A minibinder against Cloacimonadota Hfq

The starting design was a helical minibinder of 94 residues, modelled against the RNA-binding protein Hfq from a Cloacimonadota bacterium. All structures here were computed, and every effect on binding is a prediction, with nothing measured.

Target sequence: MTNKSKVNIQDQLLYQARKEQIPLKIYLLRGLMLQGKVVSYDAYSVLIKGMGRFQLIFKHAISTIDFPEGMQLAYTDNNNKDS

Starting binder: SEEAEELRALQILQDQASIVGASGNEEAMIRFQEAANEALASGELEERLAELREIAREAIESIEDPDRRAKFSRAEDGGFSPESRALLRELLAQ

The binder laid its first two helices across the target's strands. From helix 1, L10 rested on target L47 and F54, A17 on target L56 and F58, V20 on target F58, and A22 on target Y44. Binder Q14 hydrogen-bonded to target S40 and S45, and binder S18 to target D42 and S45, while binder D15 sat near the like charge of target D42.

From helix 2, M29 covered target F58 and H60, F32 target L56 and F58, and L40 target F54 and Q55. Binder Q33 and N37 hydrogen-bonded to the target backbone at F58 and L56, respectively. Binder L92, in helix 5, reached target Y44. Each step below mutated the binder and was compared with the parent, meaning the best design up to that point.

Step 1. E26R+D65S was more likely to bind, by the model. E26 in helix 2 had made no lasting contact, whereas R26 lay against target H60, and binder L92 left target Y44. Loop position 65 stayed off the target with either residue. Arginine's long side chain can lie along a histidine ring, but the pair also made the binder less negative, and neither mutation could be credited alone. This design became the parent.

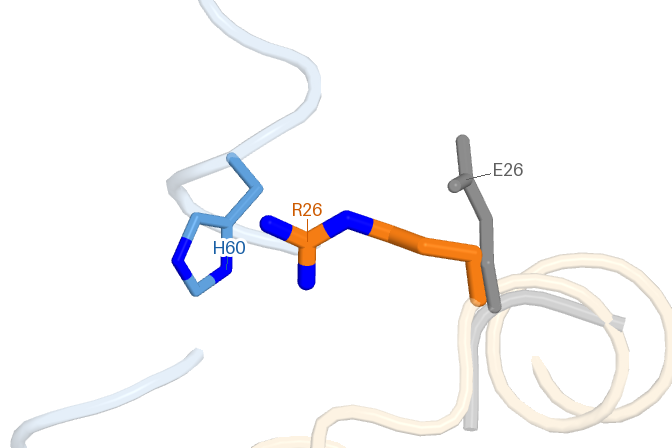
E26R beside target H60, with the old side chain in gray, the new one in orange and the target in blue, as in all the close-ups. In every panel, a dashed line is a polar contact in that particular model; only those that persist from model to model count as bonds in the text.

Step 2. Q33E+R74Q left predicted affinity about the same. In helix 2, E33 still leaned on target F58 but lost the hydrogen bond to its backbone, and loop position 74 was clear of the target throughout. Glutamate has glutamine's shape without its amide donor, so the result suggested that this bond was dispensable. The parent was kept.

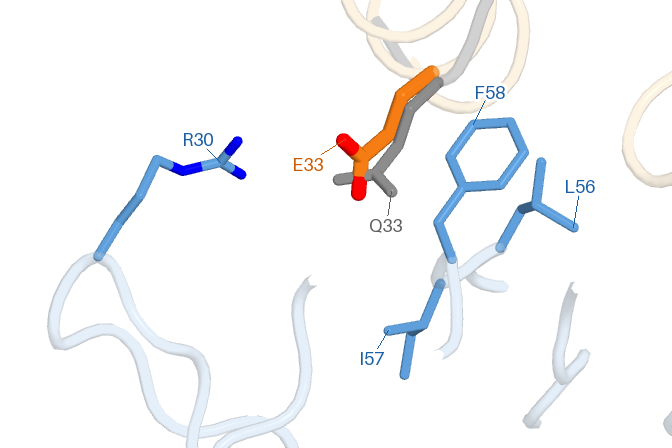
Q33E with target R30, L56, I57 and F58.

Step 3. A17I+R26F was predicted to be severely damaging, and was dropped. The model could no longer place the binder reliably. In the parent, A17 in helix 1 had fitted against target L56 and F58, and R26 against target H60. A branched isoleucine may have been too large for a space suited to a methyl group, though the phenylalanine could also have contributed.

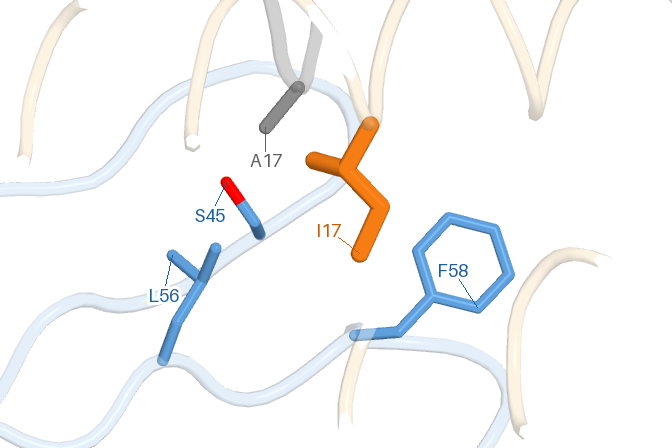
A17I with target S45, L56 and F58.

Step 4. With A17L+G79M, predicted affinity fell sharply, and the parent stood. Again no dependable complex emerged. Binder G79, in a loop, had only grazed target A43, while A17 sat in the middle of the hydrophobic contact. Leucine suits helices well, so crowding against target L56 and F58 seemed a likelier explanation than a weakened helix, although A17L was not tested alone.

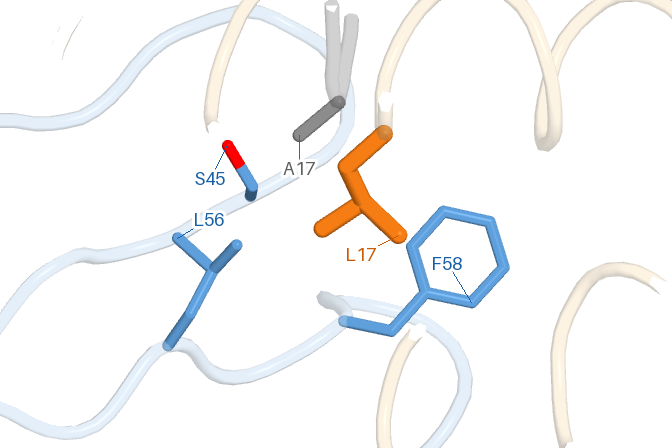
A17L with target S45, L56 and F58.

Step 5. R26E+E76L was predicted to be tolerated, with no gain to carry forward. The restored E26 touched target H60 as the arginine had, binder L92 returned to target Y44, and loop position 76 made no lasting contact in either form. Position 26 thus seemed to accept either charge, which weakened the case that arginine itself explained step 1.

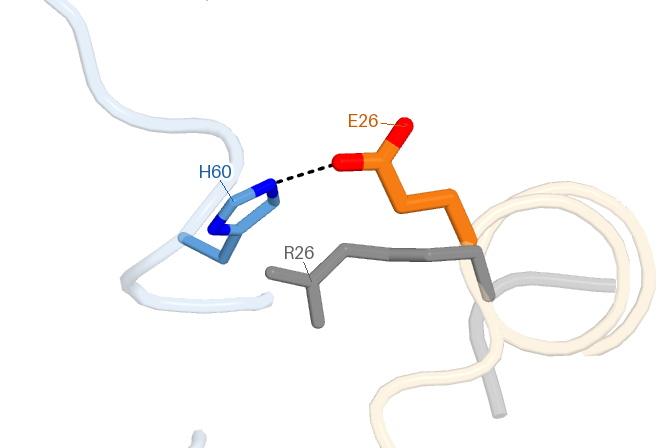
R26E beside target H60.

Step 6. Q33Y+N37V was far less likely to bind, by the model, and was discarded. The variant had no trustworthy placement. Both parent residues, in helix 2, had hydrogen-bonded to the target backbone, Q33 at F58 and N37 at L56. Valine cannot make such a bond with its side chain and is a poor helix former, while tyrosine may have crowded target F58. Since step 2 had given up the Q33 bond harmlessly, the loss of N37 or the added bulk were the likelier causes.

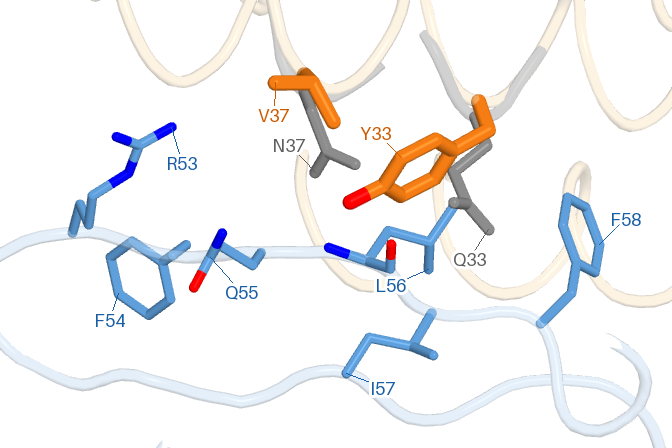
Q33Y+N37V laid onto the parent's pose, with target R53, F54, Q55, L56, I57 and F58.

Step 7. L40F was expected neither to help nor to hurt, so the parent remained. The new ring in helix 2 kept leucine's contacts with target F54 and Q55 and extended to target L47. Binder N37 gained contact with target Q55, while binder Q14 lost a hydrogen bond to target S45. There appeared to be room for a larger hydrophobic residue here, but no net reward.

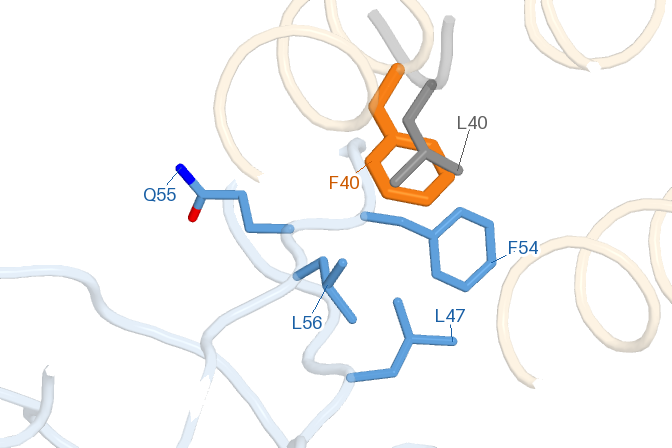
L40F with target L47, F54, Q55 and L56.

Step 8. Q14M raised predicted affinity. Glutamine in helix 1 had hydrogen-bonded to target S40 and S45. Methionine gave up those bonds and settled against target S40, Y41 and L47, and binder S18 lost its bond to target D42. As a lone mutation, it earned the credit. A flexible nonpolar chain probably suited the neighborhood of target L47 better than an amide, which must shed water to be buried. The M14 design became the parent.

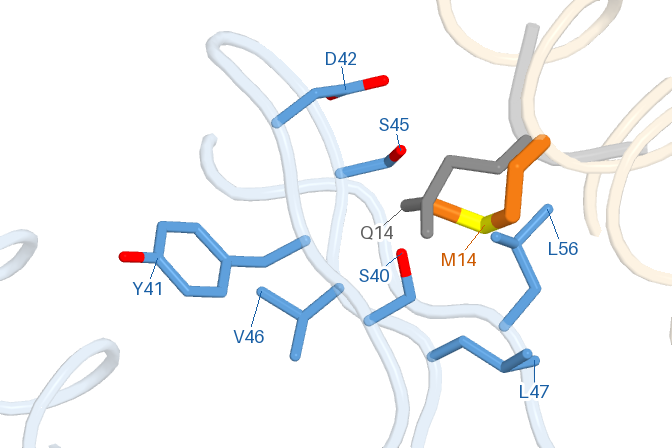
Q14M with target S40, Y41, D42, S45, L47 and neighboring residues.

Step 9. A22D+N37I was expected to hurt badly, and was not kept. The model found no convincing arrangement of the two chains. A22 in helix 1 had rested on target Y44, so aspartate would have put a charge against an aromatic ring. Isoleucine removed the side chain that bonded to the backbone of target L56. This echoed step 6, though both replacements of binder N37 came with another plausible cause.

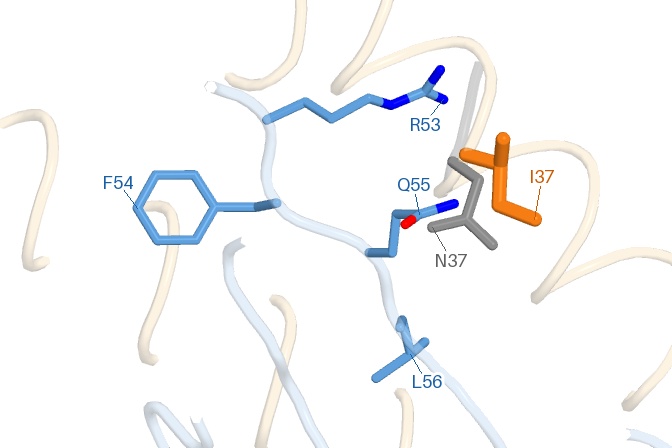
N37I laid onto the parent's pose, with target R53, F54, Q55 and L56.

Step 10. Predicted affinity dropped steeply with E6T+F32E, leaving the parent in place. The binder's position became uncertain. E6 in helix 1 had merely brushed target F54, but F32 in helix 2 had covered target L56 and F58. Exchanging that ring for a carboxylate on a hydrophobic patch was the more probable cause, because a buried charge with no partner is costly.

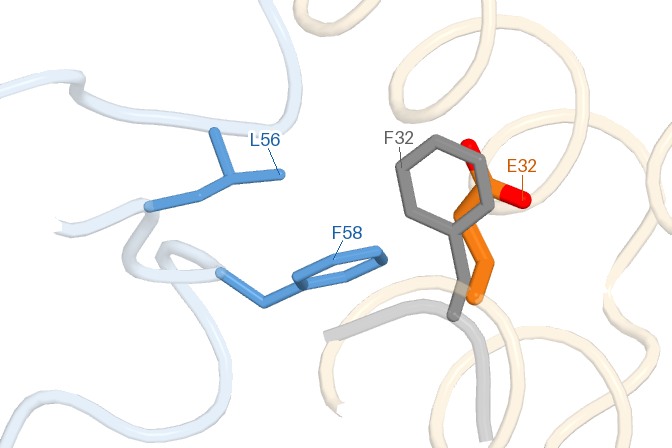
F32E with target L56 and F58.

Step 11. S18N+G79Y made no clear difference to predicted binding, and was not adopted. S18 in helix 1 had only skimmed target D42 and Y44, whereas N18 made firmer contact with the tyrosine. Y79 did not engage the target, but binder S81 now met target D42 and binder S84 hydrogen-bonded to target S40. These extra contacts brought no evident benefit. The acceptance of a large residue at position 79 also pointed toward A17L as the trouble in step 4.

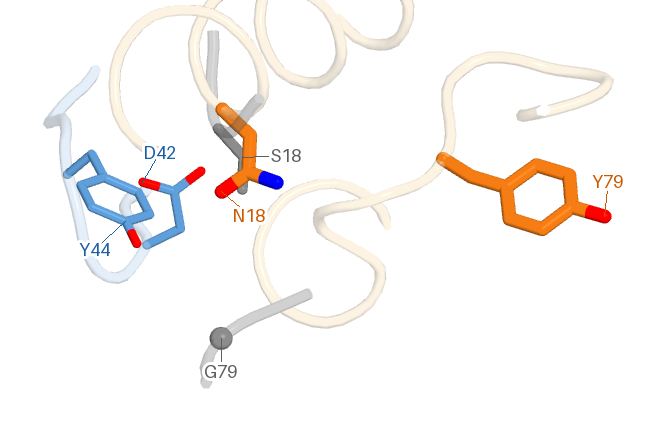
S18N+G79Y with target D42 and Y44.

Step 12. G21F alone made binding much less likely, by the model, and was set aside. No reliable complex was predicted. G21 in helix 1 had lain just within reach of target Y44 and F58. Its faint contact probably reflected a close approach that only a tiny residue allowed, leaving no room for a phenyl ring.

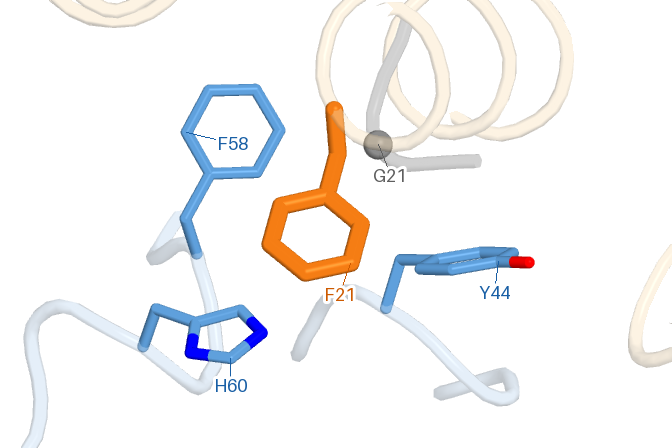
G21F with target Y44, F58 and H60.

Step 13. M14I+A17F was predicted to be highly damaging, and the parent was retained. The model could not settle on a binding position. In helix 1, M14 had lain against target S40, Y41 and L47, and A17 against target L56 and F58. Isoleucine is shorter and stiffer than methionine and may have fitted poorly. However, isoleucine, leucine and now phenylalanine at position 17 had all accompanied the same collapse, which suggested a size limit there.

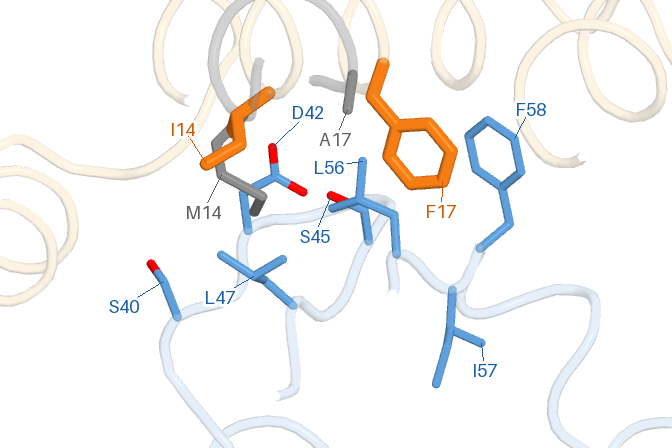
M14I+A17F with target S40, S45, L47, L56, F58 and neighboring residues.

Step 14. Q33A+E64P was predicted to be advantageous. A33 in helix 2 kept the contact with target F58 without the backbone hydrogen bond, and loop position 64 stayed off the target. The binder shifted: its F80 came onto target S40, its S81 and S84 hydrogen-bonded to target R18, and its M14 left target S40. Alanine favors helices and may have allowed a closer fit, while proline may have stiffened the loop, but their effects were not separated. This design became the parent.

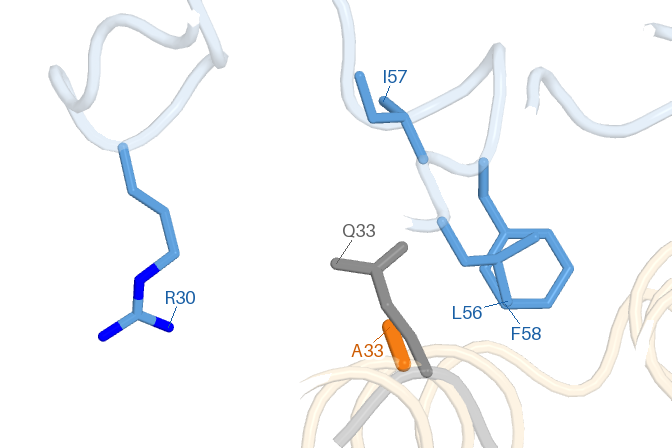
Q33A with target R30, L56, I57 and F58.

Step 15. L87Y lowered predicted affinity, and was not carried forward. Leucine in helix 5 had nestled against target Q21 and V39. Tyrosine kept the valine contact and hydrogen-bonded to target Q21, but binder L92 lost touch with target F54. The larger ring may have displaced the helix, and a hydrogen bond probably exposed to water did not compensate.

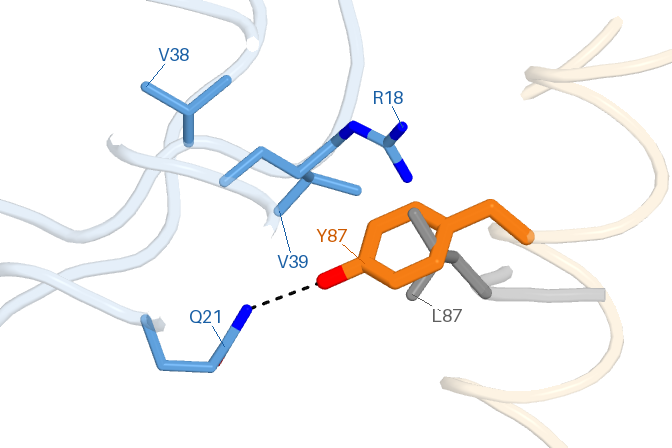
L87Y with target R18, Q21, V38 and V39, the parent laid onto the new pose.

Step 16. By the model, L13Y+V20Y was much less likely to bind, so the parent held. The variant could not be positioned with any certainty. In helix 1, L13 had lightly touched target L56, and V20 had sat against target F58. Tyrosines at these sites may have overfilled the interface or disturbed the binder's own packing, and either could have been responsible.

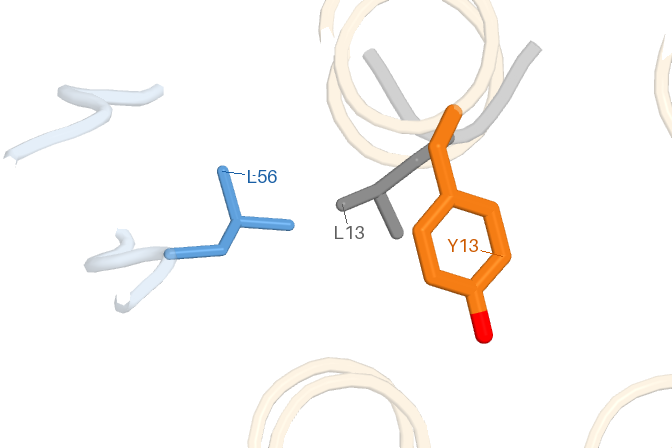
L13Y beside target L56.

Step 17. L13P+L91M brought a large fall in predicted affinity, and was dropped. P13 lost the slight contact with target L56, and M91 in helix 5 lost leucine's contacts with target K49 and F54. The binder moved. Its N37 gained contact with target L56, but its F80 left target S40 and its S81 and S84 no longer bonded to target R18. Proline lacks the backbone NH a helix needs and may have distorted helix 1, though L91M could not be cleared.

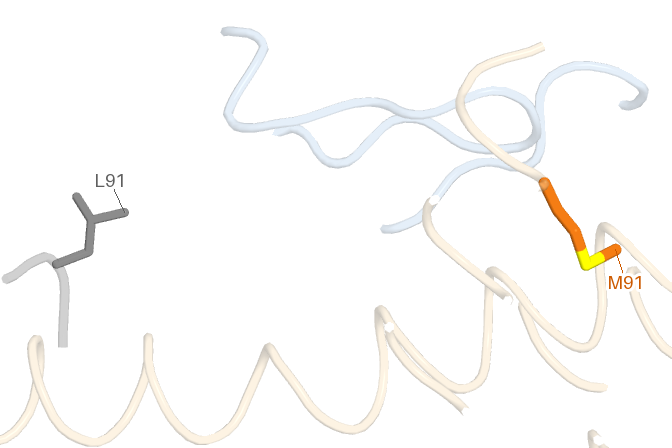
L91M with the parent laid onto the new pose, and no target residue close enough to be drawn.

The best design came from step 14 and carried Q14M+E26R+Q33A+E64P+D65S. It was far more likely to bind than the start, by the model, and its interface was predicted with confidence.

Final binder: SEEAEELRALQILMDQASIVGASGNREAMIRFAEAANEALASGELEERLAELREIAREAIESIPSPDRRAKFSRAEDGGFSPESRALLRELLAQ

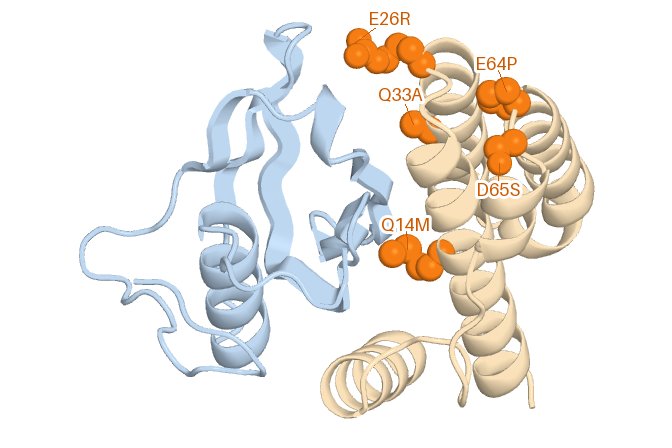
The final complex, with the target in pale blue, the binder in pale orange and side chains that differ from the start as orange spheres.

For this target, the predictions favored a close, largely hydrophobic cover over its strands. Binder A17, V20, M29, F32 and A33 surrounded target F58, with A17 and F32 also on target L56. Binder L10, L40, L88, L91 and L92 gathered on target F54. A flexible nonpolar residue at binder position 14, beside target L47, was the one improvement shown in isolation. Polar contacts worth preserving were binder N37 to the backbone of target L56 and, less certainly, binder S81 and S84 to target R18.

The predictions favored very small side chains at binder positions 17 and 21, and leucine over tyrosine at 87. Position 26 accepted either charge, position 40 accepted leucine or phenylalanine, and position 33 needed no hydrogen bond. Mostly on evidence from paired mutations, they argued against bulk at 17, 20, 21 and 33, negative charge at 22 and 32, branched hydrophobic residues at 37, and tyrosine or proline at 13.